# Antibody Fv substitutions against a bacterial DUF5615 domain-containing protein

Target, DUF5615 domain-containing protein: MKIKLDENMPAGLVKVLGNLGHDVVPVPDEGLGGRGDLEIWEAAQRVGRFLITQDLDFSDVYRYKPGTHNGIMVVRLRSPGRLALLEKVREIFQTEDTSKWRGSFIVLTDRKIRIRTPQAANAEN

Starting Fv, numbered sequentially along each chain: VH: EVQLLESGGGLVQPGGSLRLSCAASGFTISDNYMGWVRQAPGKGLEWVSSIRVYRSRTYYADSVKGRFTISRDNSKNTLYLQMNSLRAEDTAVYYCAKSDGDDSLLFFDYWGQGTLVTVSS VL: DIQMTQSPSSLSASVGDRVTITCRASQYIIGALNWYQQKPGKAPKLLIYSDDELESGVPSRFSGSGSGTDFTLTISSLQPEDFATYYCQQDLFRPLTFGQGTKVEIK

All structures here are predicted, and every binding outcome is computed from them rather than measured.

## CDR-H3 and the light-chain loops

Given heavy S104G and L105N in CDR-H3, the model expects essentially unaltered binding. Heavy G104 gives up the serine's contact with target Q54 but hydrogen-bonds to target R76 through its backbone. Heavy N105 loses the leucine's contact with target R78 and takes over the bond to the target L77 backbone. These exchanges seem to balance, and the starting Fv remains the working design.

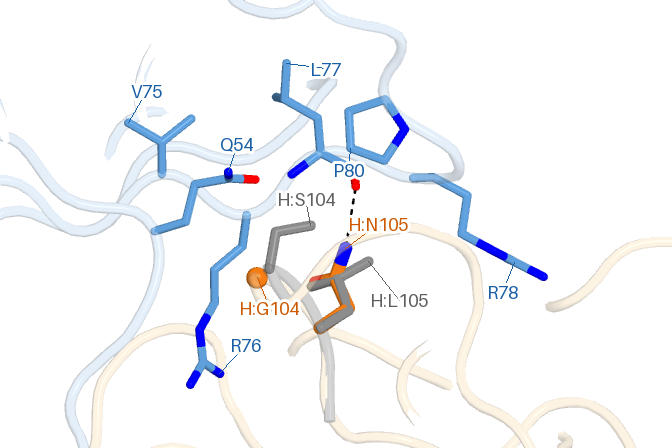
Heavy S104G and L105N near target Q54 and R76–R78, with old side chains gray, new ones orange and target residues blue. Only one of the repeated predictions is pictured each time, with dashes for its possible hydrogen bonds; the text goes by what most predictions agree on, which may be fewer bonds.

Heavy D109K with light Y28F and A32Y may render the binder far less potent, and the model cannot place it reliably. In the working design, heavy D109 pairs with target R78 and light Y28 hydrogen-bonds to target E124. Lysine could repel that arginine, and phenylalanine lacks the hydroxyl, but neither effect is isolated.

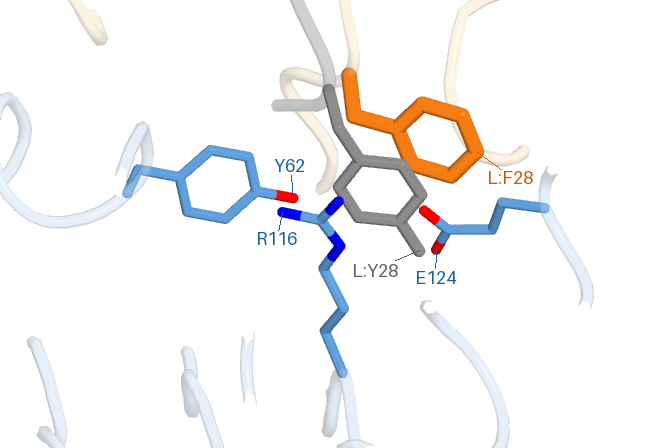
Light Y28F with target Y62, R116 and E124.

The predicted affinity conferred by heavy D100E and S104G trails that of the working design. The longer acid keeps the salt bridge to target R78 but loses the hydrogen bond to target S79. Although heavy G104 bonds to target Q54 and R76, the binder shifts and sheds light-chain contacts with target L56, V61 and R116, which may explain the decline.

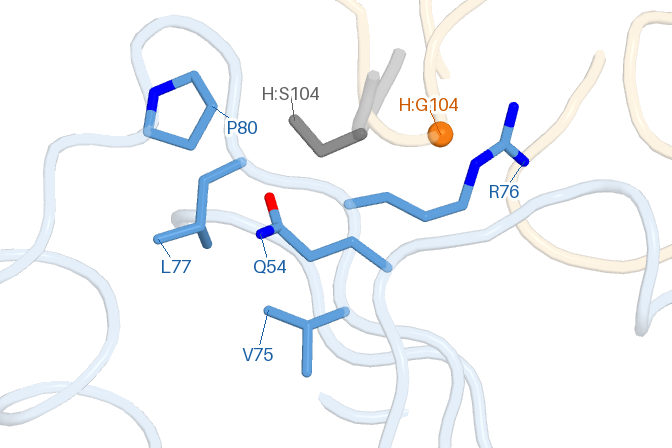
Heavy S104G with target Q54, R76 and L77.

Light I30D, A32Y and E53D appear inconsequential for predicted binding and are not retained. In CDR-L1, light D30 largely vacates the isoleucine's place against target F105, V107, R114 and R116, while light Y32 reaches target R76 and V107, perhaps compensating. Light D53 preserves the salt bridge to target R111.

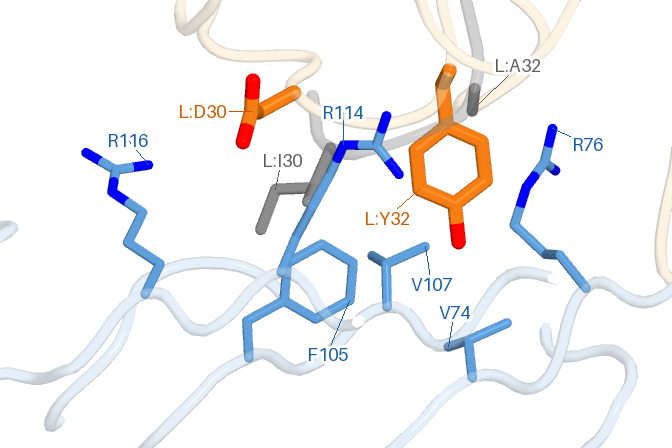
Light I30D and A32Y among target R76, F105, V107 and R114.

Given heavy D31R and D102S with light I30D, the model expects improved binding, and this candidate becomes the working design. Light D30 now forms a salt bridge with target R114, while light D52 trades that partner for target R111. Heavy position 31 has no lasting contact before or after, and heavy 102 only skims the target. Charge pairing on this basic surface is a plausible contributor, though the earlier candidate containing light I30D showed no gain.

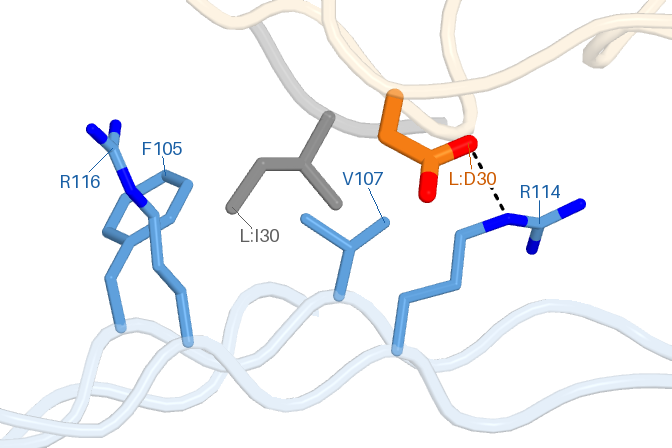
Light I30D with target F105, V107, R114 and R116.

Heavy L105F and light Q27Y may render the binder less potent in the model. Both rings meet the same partners as before: target R76–R78 for heavy F105 and target V61 for light Y27. Hydrogen bonds from heavy D100 to target S79 and from light D91 to target R76 disappear, suggesting that the added bulk unsettles neighboring residues.

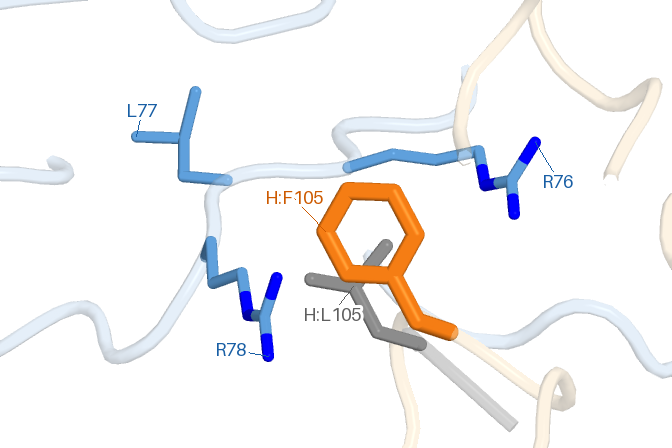
Heavy L105F against target R76, L77 and R78.

## CDR-H2 and the acidic patch

The computed affinity conferred by heavy R52E and R55H with light L92F falls below that of the working design. In CDR-H2, heavy R52 bridges target D37, D55 and D57, whereas glutamate finds no stable partner among these like charges. Heavy H55 reduces a salt bridge with target E7 to a hydrogen bond. Light F92 exchanges target L56 for S59 and V61, which apparently does not offset the lost charge pairing.

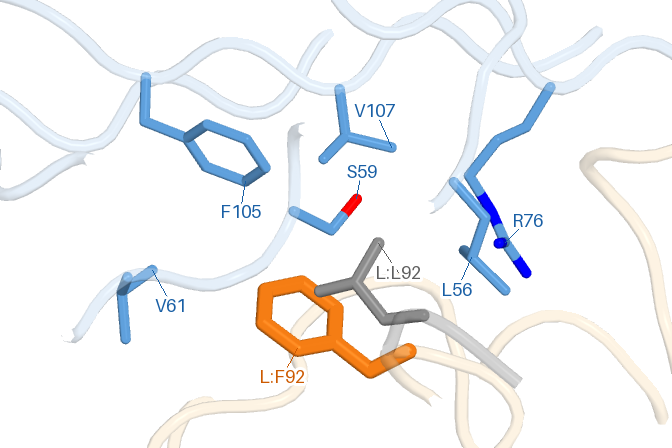
Light L92F among target L56, S59, V61 and F105.

Heavy R55N and S102I with light A32K appear strongly detrimental to predicted binding, leaving no dependable model of the complex. Asparagine cannot reproduce the salt bridge from heavy R55 to target E7, and light K32 would bring a positive charge near target R76. Either could matter, as could the bulkier heavy I102 near target L77.

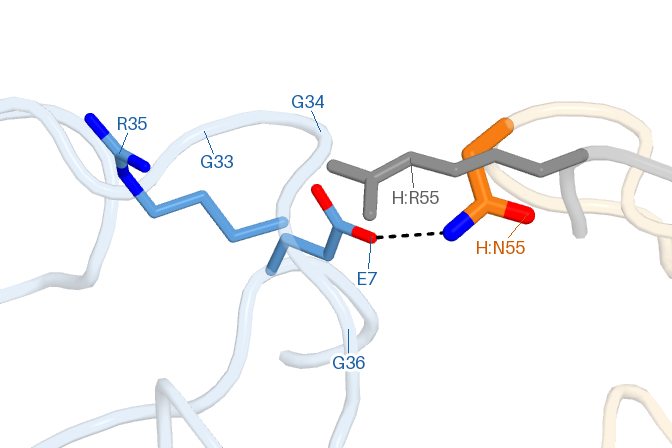
Heavy R55N with target E7 and G33–G36.

Given heavy R52Y with light A32E and R94V, the model expects greatly diminished binding and again finds no trustworthy arrangement. Heavy R52 and light R94, in CDR-L3, both pair with target D55 and D57 in the working design. Removing both charges probably leaves this patch poorly complemented, whatever light E32 might offer target R76.

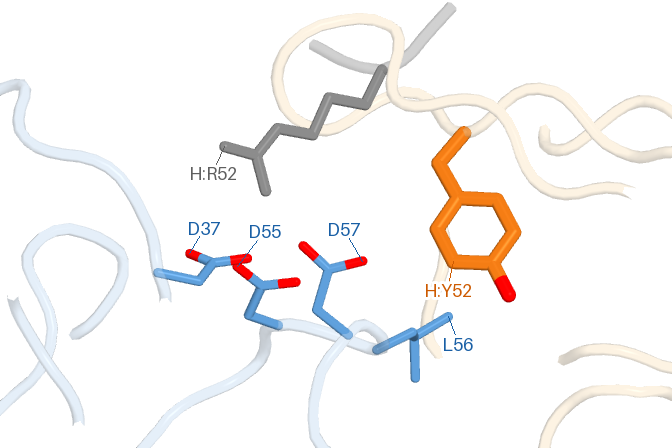
Heavy R52Y with target D37, D55 and D57.

## CDR-H3 and the R76–R78 segment

Heavy S104G, L105N and D109A may render the binder more potent, and on that prediction they join the working design. Heavy G104 makes a backbone-to-backbone bond with target Q54, and heavy N105 replaces leucine packing with hydrogen bonds to target R76 and the L77 backbone. Heavy S102 also engages target Q54, while heavy A109 relinquishes the salt bridge to target R78. The first two substitutions were neutral in the starting Fv, so the gain could reflect heavy D109A, the intervening changes or their combination.

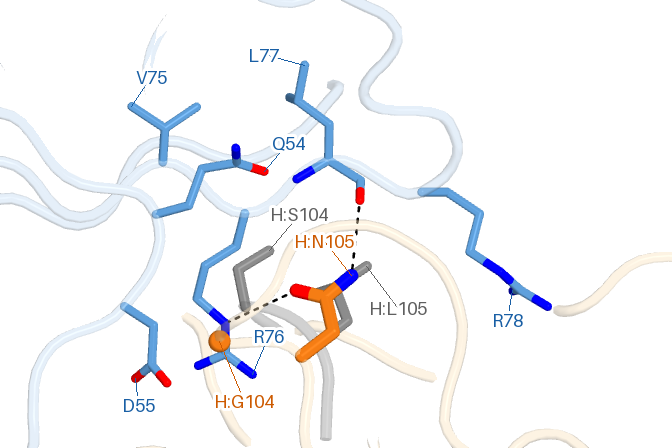
Heavy S104G and L105N with target Q54 and R76–R78.

The predicted affinity conferred by heavy Y54F, D100L and N105L lies far below that of the working design. Each substitution keeps surface contact but removes a polar interaction. Heavy F54 loses the hydrogen bond to target D6, heavy L100 the salt bridge to target R78, and heavy L105 the bonds to target R76 and L77. Heavy S102 also lets go of target Q54. Nonpolar contact seems a poor replacement for this network.

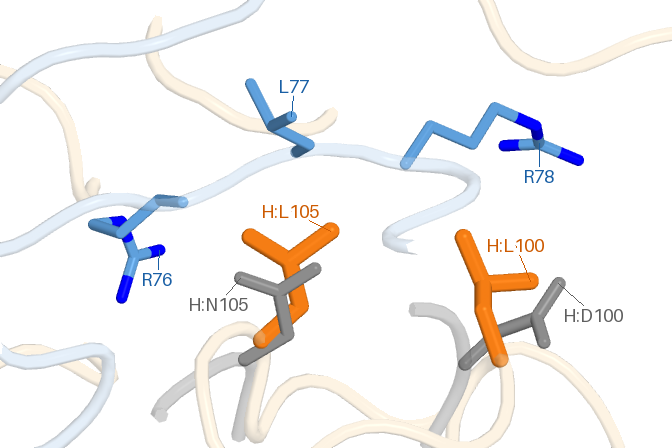
Heavy N105L and D100L with target R76, L77 and R78.

Heavy L106D with light Q27L and R94K appears detrimental to modelled binding. Heavy 106 stays marginal to target R76, and light 27 still touches target V61. Light K94 keeps the backbone bond to target F58 but loses the arginine's links to target D55 and the L56 backbone, suggesting that the guanidinium group's reach and shape matter as well as its charge.

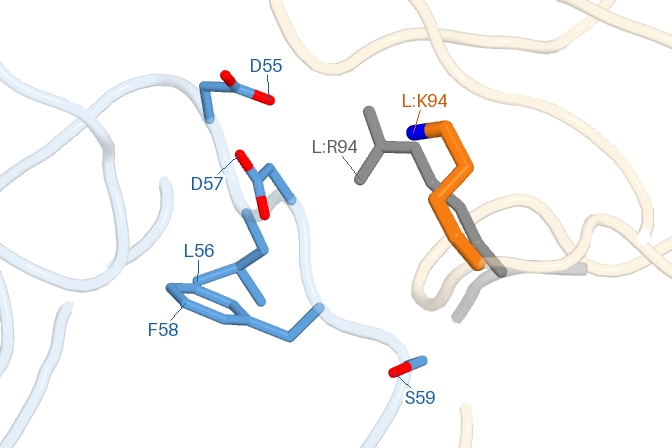
Light R94K with target D55, L56 and F58.

Given heavy S56N and D100E, the model expects much the same binding, and the working design stands. Heavy 56 makes no sustained contact in either form. Heavy E100 still rests against target R78 but loses the salt bridge, with no evident net cost.

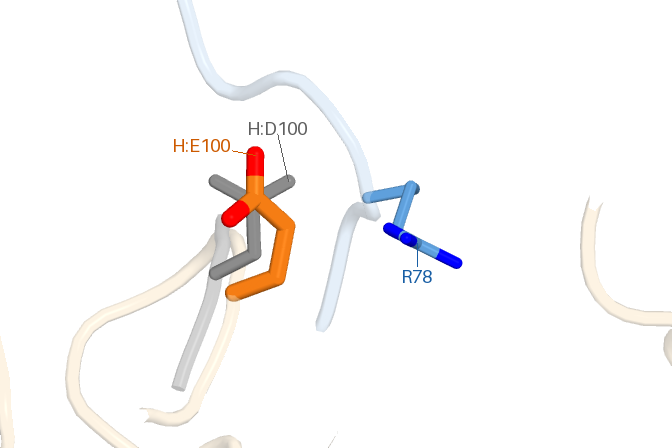
Heavy D100E beside target R78.

## The heavy-chain loops and CDR-L3 around D55

Heavy S56N and T58I may render the binder more potent according to the model, and both are carried forward. Heavy N56 only grazes target G34, and heavy 58 stays clear of the target, so direct contacts do not explain the gain. Nearby, heavy Y33 gains a hydrogen bond to target D55, and heavy R57 pairs with target D37 in place of heavy R52. A subtle repositioning of CDR-H2 is one possible cause.

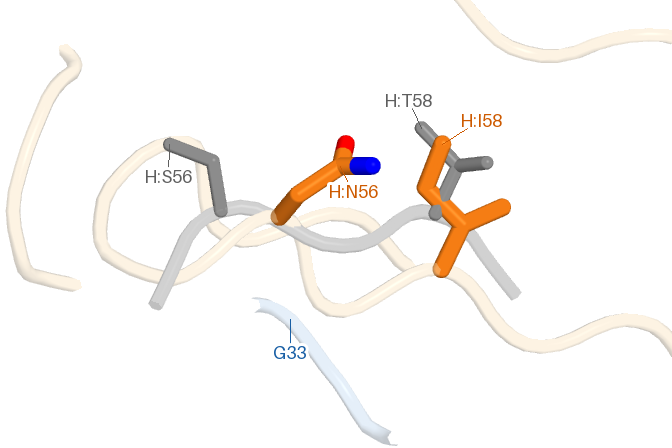
Heavy S56N and T58I with target G33.

The computed affinity conferred by heavy Y33Q, Y54D and A109L trails that of the working design. In CDR-H1, heavy Q33 loses the tyrosine's bond to target D55. Heavy D54 replaces a hydrogen bond to target E7 with a nearby like charge, which is probably unfavorable. Heavy L109, like the alanine, scarcely reaches target R78.

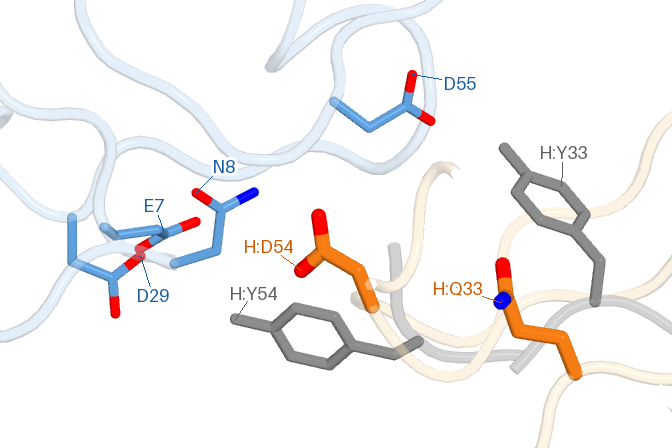
Heavy Y54D and Y33Q with target E7, D29 and D55.

Heavy R55F with light Y49L and F93Y appears highly detrimental to predicted binding. Heavy R55 bridges target D6, E7 and D37, whereas phenylalanine merely brushes E7, and the bonds from heavy Y33 and Y54 also vanish. Light L49, in the framework, retains contact with target R78, while light Y93 keeps target V61 but loses F58. The missing arginine is the likeliest cause, though it is not tested alone.

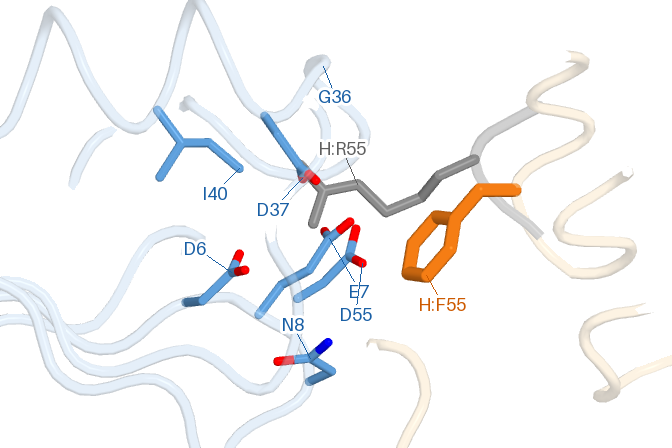
Heavy R55F with target D6, E7 and D37.

Given heavy G104D with light G31V and R94H, the model expects sharply diminished binding. Heavy D104 touches target Q54 but forfeits the glycine's backbone bonds, and light H94 disengages from target D55 and F58. Light V31 gains contacts with target R76 and V107, yet the binder shifts, and heavy Y33 and R52 also release target D55. Losing hold of that aspartate plausibly accounts for much of the decline.

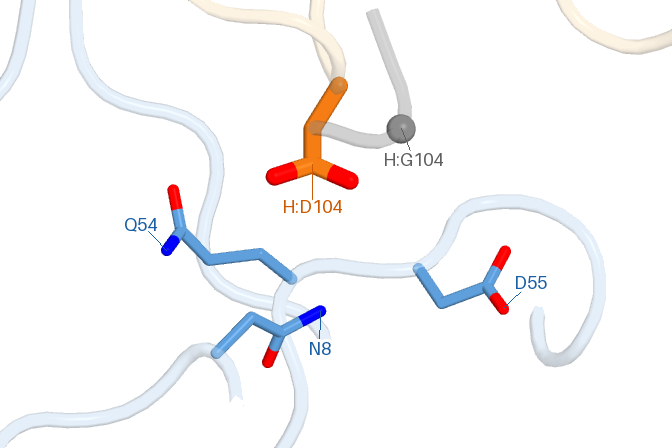
Heavy G104D with target N8, Q54 and D55.

## What the predictions favor

The best design carries heavy D31R, S56N, T58I, D102S, S104G, L105N and D109A with light I30D. Its interface is confidently modelled, and its predicted binding far exceeds that of the starting Fv.

Final design: VH: EVQLLESGGGLVQPGGSLRLSCAASGFTISRNYMGWVRQAPGKGLEWVSSIRVYRNRIYYADSVKGRFTISRDNSKNTLYLQMNSLRAEDTAVYYCAKSDGSDGNLFFAYWGQGTLVTVSS VL: DIQMTQSPSSLSASVGDRVTITCRASQYIDGALNWYQQKPGKAPKLLIYSDDELESGVPSRFSGSGSGTDFTLTISSLQPEDFATYYCQQDLFRPLTFGQGTKVEIK

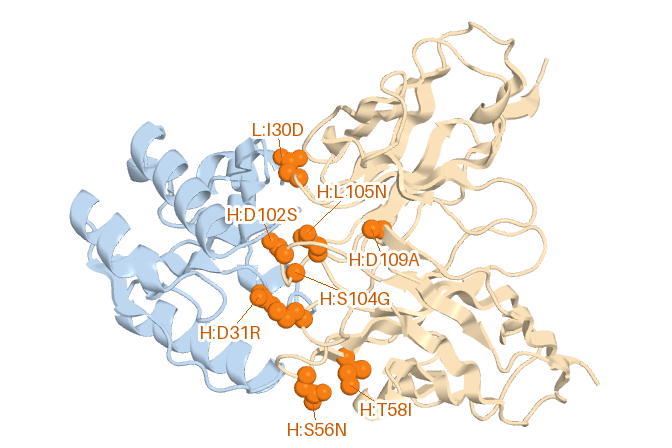
The final complex, with the target pale blue, the binder pale orange and side chains that differ from the start as orange spheres.

The predictions favor a binder that matches the target's two oppositely charged regions. The acidic region, target D6, E7, D37, D55 and D57, is best met by arginines at heavy 52, 55 and 57 and light 94, supported by hydrogen-bonding tyrosines at heavy 33, 54 and 59. The basic region calls for acids: light D91 for target R76, heavy D100 and light E55 for target R78, and light D51, D52 and E53 for target R111, K112 and R114, with light D30 alongside.

Between these regions, the model prefers small or polar CDR-H3 residues, with heavy S102, G104 and N105 bonding to target Q54 and the V75–L77 segment. Hydrophobic side chains suit light 92 and 93, against target F105, F58 and V61.

Because substitutions are always tested in groups, the cautions are inferences. The predictions argue against replacing heavy R52, heavy R55 or light R94, even with lysine at light 94. They also disfavor acids facing the acidic region, positive charges beside target R76 or R78, and nonpolar replacements for the polar contacts of CDR-H3.